# Nanobody design against Replication factor A protein 3

The target is Replication factor A protein 3 from Agaricomycetes.

Target sequence: MSDNLSTRVNSHRLPNFIGRVVRLVGKTLKIEGKIATLEASDQGQVKVVLPEGQSLKGTFNEILGRVIDDTTIELMVGIDLGSNLDMQLVDDMVELTFKRRFKNMFS

Starting nanobody, numbered sequentially: QVQLQESGGGLVQAGGSLRLSCAASGSISSNNSMGWYRQAPGKQREFVAISFPEIYNVAGSVKGRFTISRDNAKNTVYLQMNSLEPEDTAVYYCNVLHGLKEYWGQGTQVTVSA

Folding the sequences together gives this model.
């Protein structure tokens, strides 16, 4: 990876990371050509642009990729997380991470 | 192997314009994102603009002043910077995401005098 640690995000935080590489967990809702539509842990929809010849195999996937607009990530790596995942727990963990980052920025 | 060549930086008065170019050479496709980032002294590198086929986006702080464009035949991305302000002074870096890797240019200095 480049010069920064990848931040775990949910859908509503994507606009704050345009141009950055992030990690996002989502449930794949559909794949149409090069675009996968995922439901993120906060229930928002995210489009994931797939490189030629790649697809997301799992029901739940972790996406490592670059944010290219408010709702779109360019895929680098997809990790299959299986078919049974507690998305509320995932979202709680994402938000806890942002509480730590926010606290550090004030201290 | 991908190499990036930036050009177009320099010294300009506030209110002026500059156009940065970044030519990518080597094995890349038009389906890659290419973008611009900048770093002022004592600050973290920040996003400026990104292009992806059919999608162009710029940071909020430069919206309406900076425009990104791309010539896919030349694998070259451009940053048109208008209405420049002293706060835009920074080293500007080109970035390409290709083959699951990030490639960075050496940077070009933009200095905006009051």
């Amino acid at each position: 990876m480049s010069d920064n640690l990848s931040t775990r995000v949910n859908s509503h935080r994507l606009p704050n990371f345009i141009g950055r590489v992030v990690r996002l967990v989502g449930k794949t809702l559909k794949i149409e050509g090069k675009i996968a539509t995922l439901e993120a842990s906060d229930q928002g929809q995210v489009k994931v642009v797939l490189p030629e010849g790649q697809s997301l195999k799992g029901t739940f996937n972790e996406i490592l990729g670059r944010v290219i607009d408010d709702t779109t990530i360019e895929l680098m790596v997809g990790i299959d997380l299986g078919s049974n995942l507690d998305m509320q727990l995932v979202d709680d963990m994402v938000e806890l991470t942002f509480k730590r980052r926010f606290k550090n920025m004030f201290s | 192997q991908v190499q990036l060549q930036e050009s177009g930086g320099g010294l300009v008065q506030a209110g002026g314009s500059l156009r940065l170019s970044c030519a990518a050479s080597g094995s890349i496709s038009s389906n890659n994102s290419m973008g611009w980032y900048r770093q002022a002294p004592g600050k973290q590198r920040e996003f400026v603009a990104i292009s992806f086929p059919e999608i162009y986006n710029v940071a909020g702080s430069v919206k309406g002043r900076f425009t990104i464009s791309r010539d896919n035949a030349k694998n070259t991305v451009y940053l048109q910077m208008n209405s420049l302000e002293p706060e835009d002074t920074a080293v500007y870096y080109c970035n390409v995401l290709h083959g699951l890797k990030e490639y960075w240019g050496q940077g070009t200095q933009v200095t905006v005098s009051a």

All structures and binding effects here are predictions, not measurements.

## CDR2 and its neighbours

Problem: Binder F52 rests against target V49, I68 and E74, while binder N57 touches target I18 and hydrogen-bonds to the I68 backbone. Does F52V with N57S compromise binding?

Solution: Yes, predicted binding is compromised, and the starting design remains the baseline. The mutant cannot be placed reliably on the target. Valine may cover too little of the hydrophobic patch, though either replacement could be responsible.

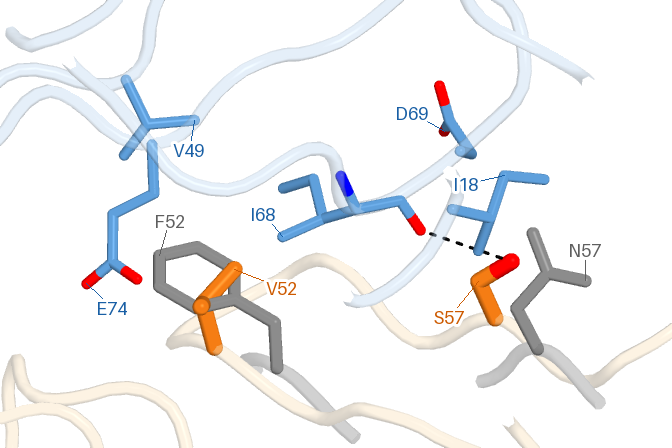
F52V and N57S near target I18, V49, I68 and E74, with old side chains gray, new ones orange and target residues blue. Only one of the repeated predictions is pictured each time, with dashes for its possible hydrogen bonds; some don't hold up in repeat predictions, and the text doesn't count them.

Problem: Binder N31 in CDR1 grazes target K34 and E74, and binder N57 meets target I18 and I68. Is N31S with N57S likely to make the binder stickier?

Solution: Yes, it is predicted to be stickier, and both replacements enter the baseline. Binder S31 grazes only target E74, while binder S57 leaves target I18 but keeps the I68 backbone bond. These contacts do not explain the gain, but the result points to F52V as the previous mutant's likelier problem.

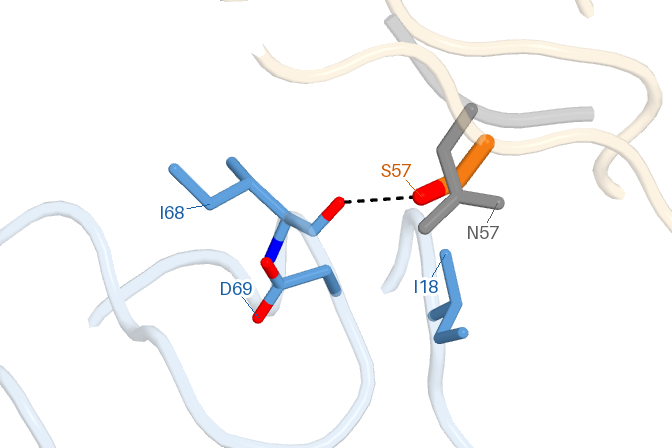
N57S beside target I18, I68 and D69.

Problem: Binder I55 lies against target I68 and D69, and binder N95 in CDR3 hydrogen-bonds to target R66. Should I55G with N95E be considered a gain-of-binding mutant?

Solution: No, it loses much of its predicted binding, so the baseline stands. Its placement is uncertain. Glycine removes a hydrophobic side chain, and glutamate, despite a charge that suits arginine, may be too long here.

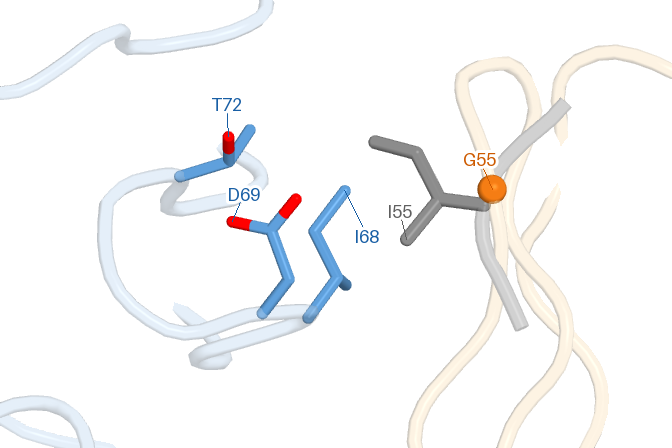
I55G overlaid on the earlier pose, near target I68, D69 and T72.

## CDR3 and the adjoining loops

Problem: Binder S57 bonds to the target I68 backbone, and binder L97 in CDR3 nestles against target R66, E74 and M76. What happens when the binder carries S57Q and L97G?

Solution: Predicted binding deteriorates sharply, and neither replacement is kept. No dependable pose emerges. Glycine may leave a cavity and loosen the loop, while glutamine may overshoot the backbone bond.

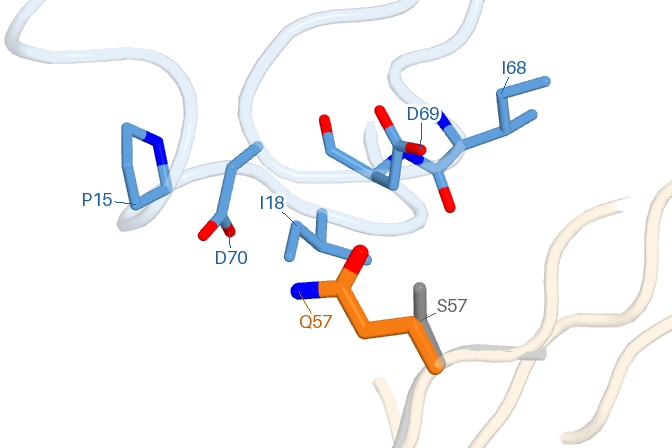
S57Q overlaid on the earlier pose, near target I18, I68 and D69.

Problem: Binder N32 in CDR1 brushes target E74, which binder L97 also contacts. Does the N32P, L97E mutant retain less affinity than the baseline?

Solution: Yes, it retains far less computed affinity and is dropped. Its contacts cannot be assigned with confidence. Proline could distort CDR1, and the new glutamate could repel target E74.

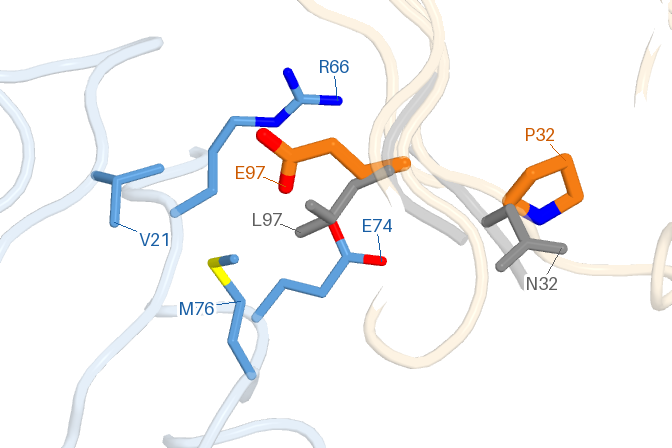
L97E and N32P overlaid on the earlier pose, near target R66, E74 and M76.

Problem: Binder S33 in CDR1 hydrogen-bonds to target R66 and E74 through both backbone and side chain, and binder F52 covers target V49, I68 and E74. How would you characterise the outcome of S33A with F52Y?

Solution: Modelled binding is severely impaired, so the baseline is unchanged. The complex has no trustworthy geometry. Alanine removes a bonding hydroxyl, while tyrosine adds one near hydrophobic residues, and either might be costly.

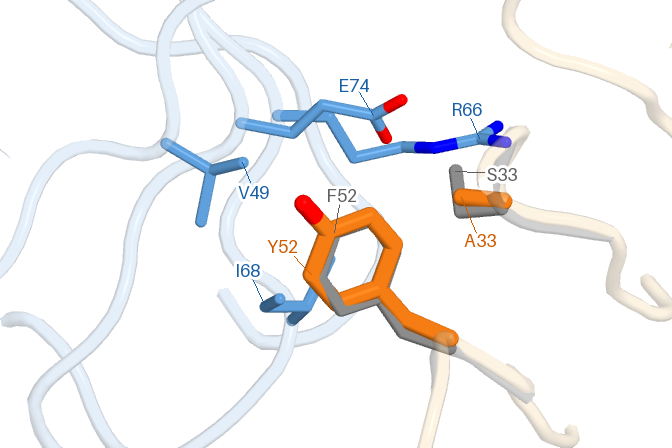
F52Y and S33A overlaid on the earlier pose, near target V49, R66, I68 and E74.

Problem: Binder L97 and L100 both lean on target M76, with the former also reaching target R66 and E74. Does L97E with L100M compromise binding?

Solution: Yes, predicted binding is badly compromised, and the pair is discarded. Again there is no reliable pose. Two losses now share L97E, suggesting that a partly buried charge is unwelcome here, although neither mutant isolates it.

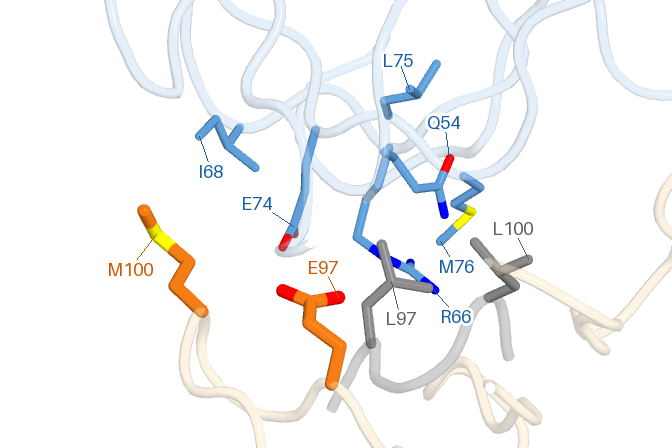
L97E and L100M near target R66, E74 and M76.

Problem: Binder Y56 in CDR2 makes no lasting target contact, and binder L100 touches target M76. Is Y56K with L100A likely to make the binder stickier?

Solution: Yes, it is expected to be stickier, and it becomes the baseline. Binder A100 still meets target M76, and binder K56 finds no steady partner. A methyl group seems sufficient at position 100, but the contacts do not reveal which replacement helps, or why.

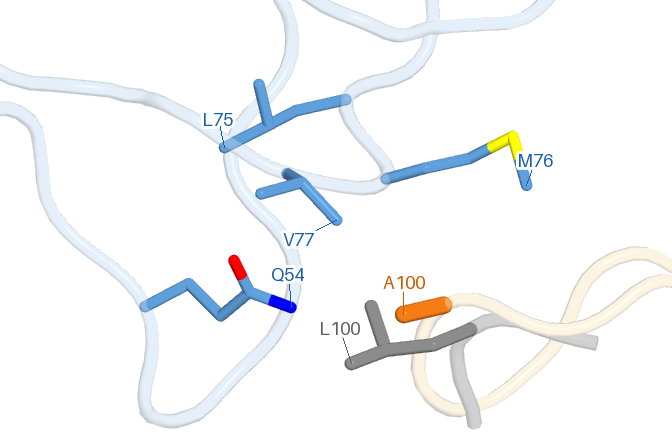
L100A near target L75, M76 and V77.

Problem: Binder K101 in CDR3 only skims target M76. Should K101R be considered a gain-of-binding mutant?

Solution: No, the predicted effect is about neutral, and the baseline keeps lysine. Arginine makes the same glancing contact, so exchanging positive side chains at this margin probably matters little.

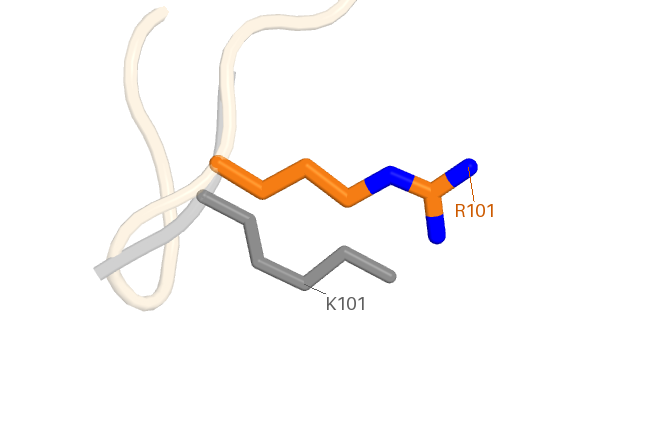
K101R, with no target residue close enough to draw.

Problem: Binder L97 sits against target R66, E74 and M76. What happens when the binder carries L97Y alone?

Solution: Computed binding deteriorates greatly, so leucine stays. The mutant has no convincing pose, but this time the loss belongs to position 97 alone. A rigid, bulky ring probably fits poorly where branched leucine sits.

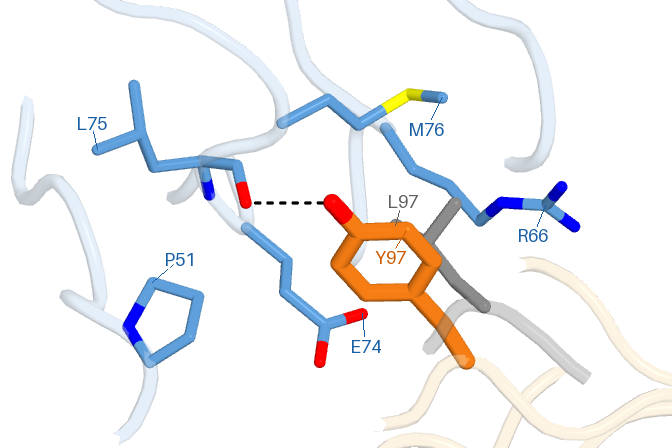
L97Y near target R66, E74, L75 and M76.

Problem: Binder L97 contacts target R66, E74 and M76, the last of which binder K101 just reaches. Does the L97Q, K101M mutant retain less affinity than the baseline?

Solution: Yes, it retains much less predicted affinity and is set aside. Its arrangement on the target is unresolved. Glutamine is near leucine in size but polar, which suggests that hydrophobicity matters too, though K101M may contribute.

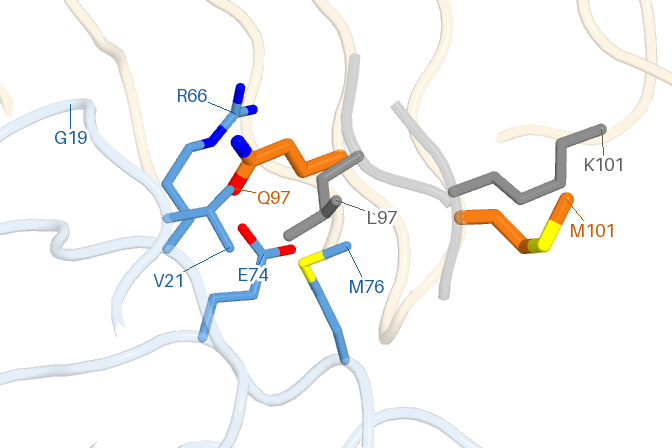
L97Q and K101M overlaid on the earlier pose, near target R66, E74 and M76.

Problem: Binder S57 bonds to the target I68 backbone, and binder L97 spans target R66, E74 and M76. How would you characterise the outcome of S57T with L97F?

Solution: Predicted binding is greatly impaired, and the baseline holds. Binder T57 keeps the bond and adds target I18, binder F97 adds target L75 to leucine's partners, and binder I50 gains contact with target I68. However, binder S33 loses its backbone hydrogen bond to target E74. The ring may disturb this polar network, at a cost that extra packing cannot repay.

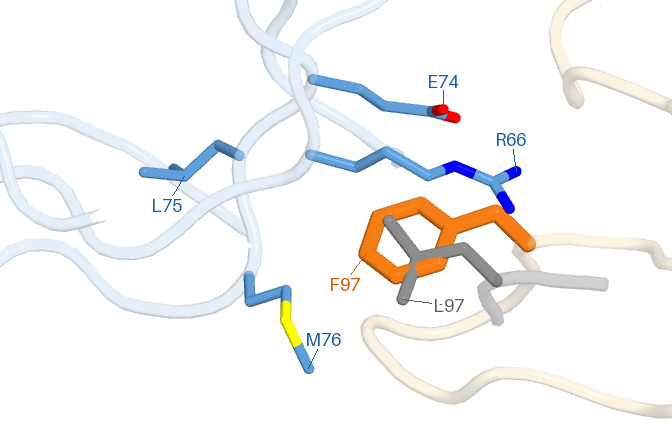
L97F near target R66, E74, L75 and M76.

## The surface around target K34, V49 and I68

Problem: Binder P53 in CDR2 has no persistent contact with the target. Does P53M compromise binding?

Solution: It doesn't; it strengthens predicted binding and joins the baseline. Binder M53 lies against target K34, and binder S31 gains a hydrogen bond to that lysine. Flexible, nonpolar methionine plausibly steadies the lysine's hydrocarbon stem, presenting its amino group to the serine.

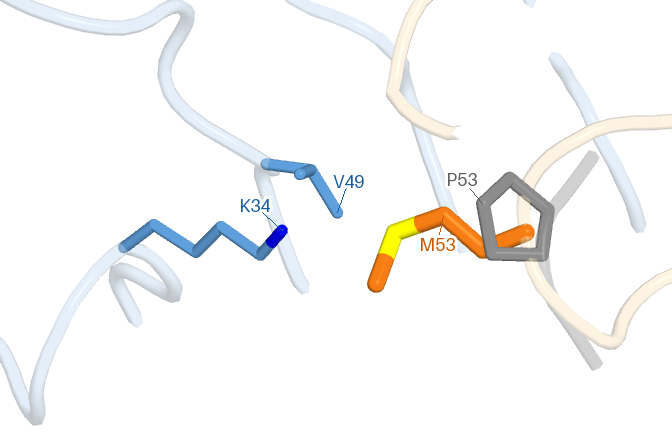
P53M beside target K34 and V49.

Problem: Binder I55 now touches target I68, D69 and T72, and binder N95 bonds to target R66. Is I55H with N95Y likely to make the binder stickier?

Solution: No, it is expected to be far less sticky and is not kept. No pose is well supported. Histidine may pack less well than isoleucine, or tyrosine may crowd target R66.

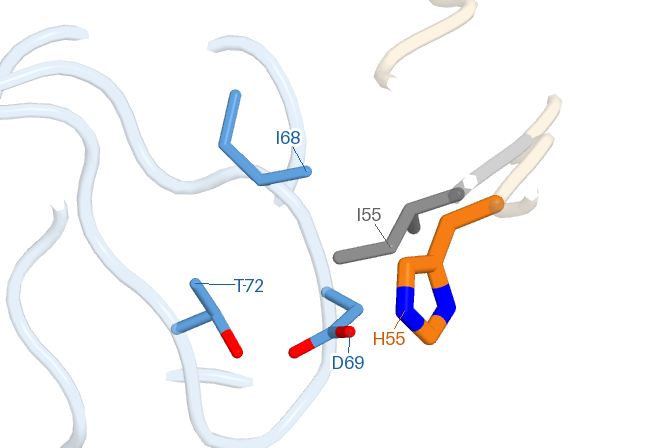
I55H near target I68, D69 and T72.

Problem: Binder F52 still covers target V49, I68 and E74. Should F52V on its own be considered a gain-of-binding mutant?

Solution: No, it loses predicted binding, so phenylalanine remains. Valine keeps target V49 and I68 but misses E74. Binder M53 gains target I35, yet two hydrogen bonds disappear: binder S31 to target K34, and the binder S33 backbone to target R66. The ring may therefore help position CDR1 as well as cover the target.

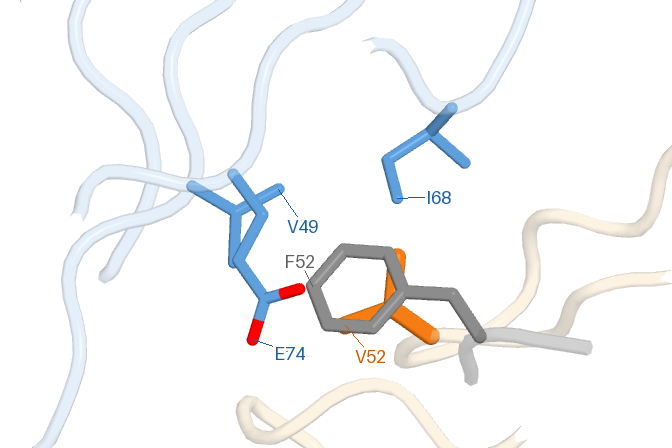
F52V near target V49, I68 and E74.

Problem: Binder S31 hydrogen-bonds to target K34, and binder S33 to target R66 and E74. What happens when the binder carries S31V and S33R?

Solution: Modelled binding deteriorates steeply, and the baseline stays. The new contacts are uncertain. Both bonding hydroxyls are gone, and arginine at position 33 could crowd and repel target R66.

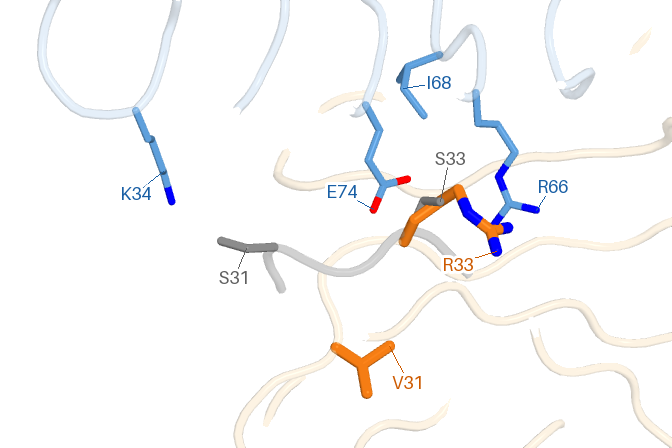
S33R and S31V overlaid on the earlier pose, near target K34, R66, I68 and E74.

## The whole interface

The best design carries N31S, P53M, Y56K, N57S and L100A. It is predicted to bind far better than the starting nanobody, with a confidently modelled interface.

Final sequence: QVQLQESGGGLVQAGGSLRLSCAASGSISSSNSMGWYRQAPGKQREFVAISFMEIKSVAGSVKGRFTISRDNAKNTVYLQMNSLEPEDTAVYYCNVLHGAKEYWGQGTQVTVSA

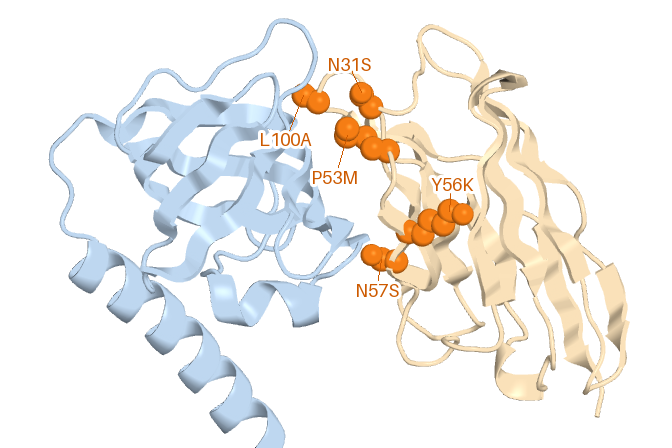
The final complex, with the target pale blue, the binder pale orange and side chains that differ from the start as orange spheres.

The predictions favor a binder that surrounds target R66 and E74 with well-placed polar groups. Binder S33 hydrogen-bonds to both, while binder Y37 and N95 bond to the arginine and binder E102 forms a salt bridge with it.

Around this centre they favor hydrophobic side chains of suitable shape: leucine at binder position 97, reaching target M76, and phenylalanine at 52, over target V49 and I68. Single replacements support both choices. Binder I50 and I55 also cover target I68, and the binder's framework F47 covers target I18 and G19.

At the edge, the predictions favor methionine at binder position 53, against target K34. Serines at binder positions 31 and 57, lysine at 56 and alanine at 100 are compatible, though their gains come only in pairs.

The predictions argue against aromatic, polar or absent side chains at binder position 97, and against shrinking position 52 to valine. They also suggest leaving binder S33, I55 and N95 alone, although that evidence comes only from double mutants.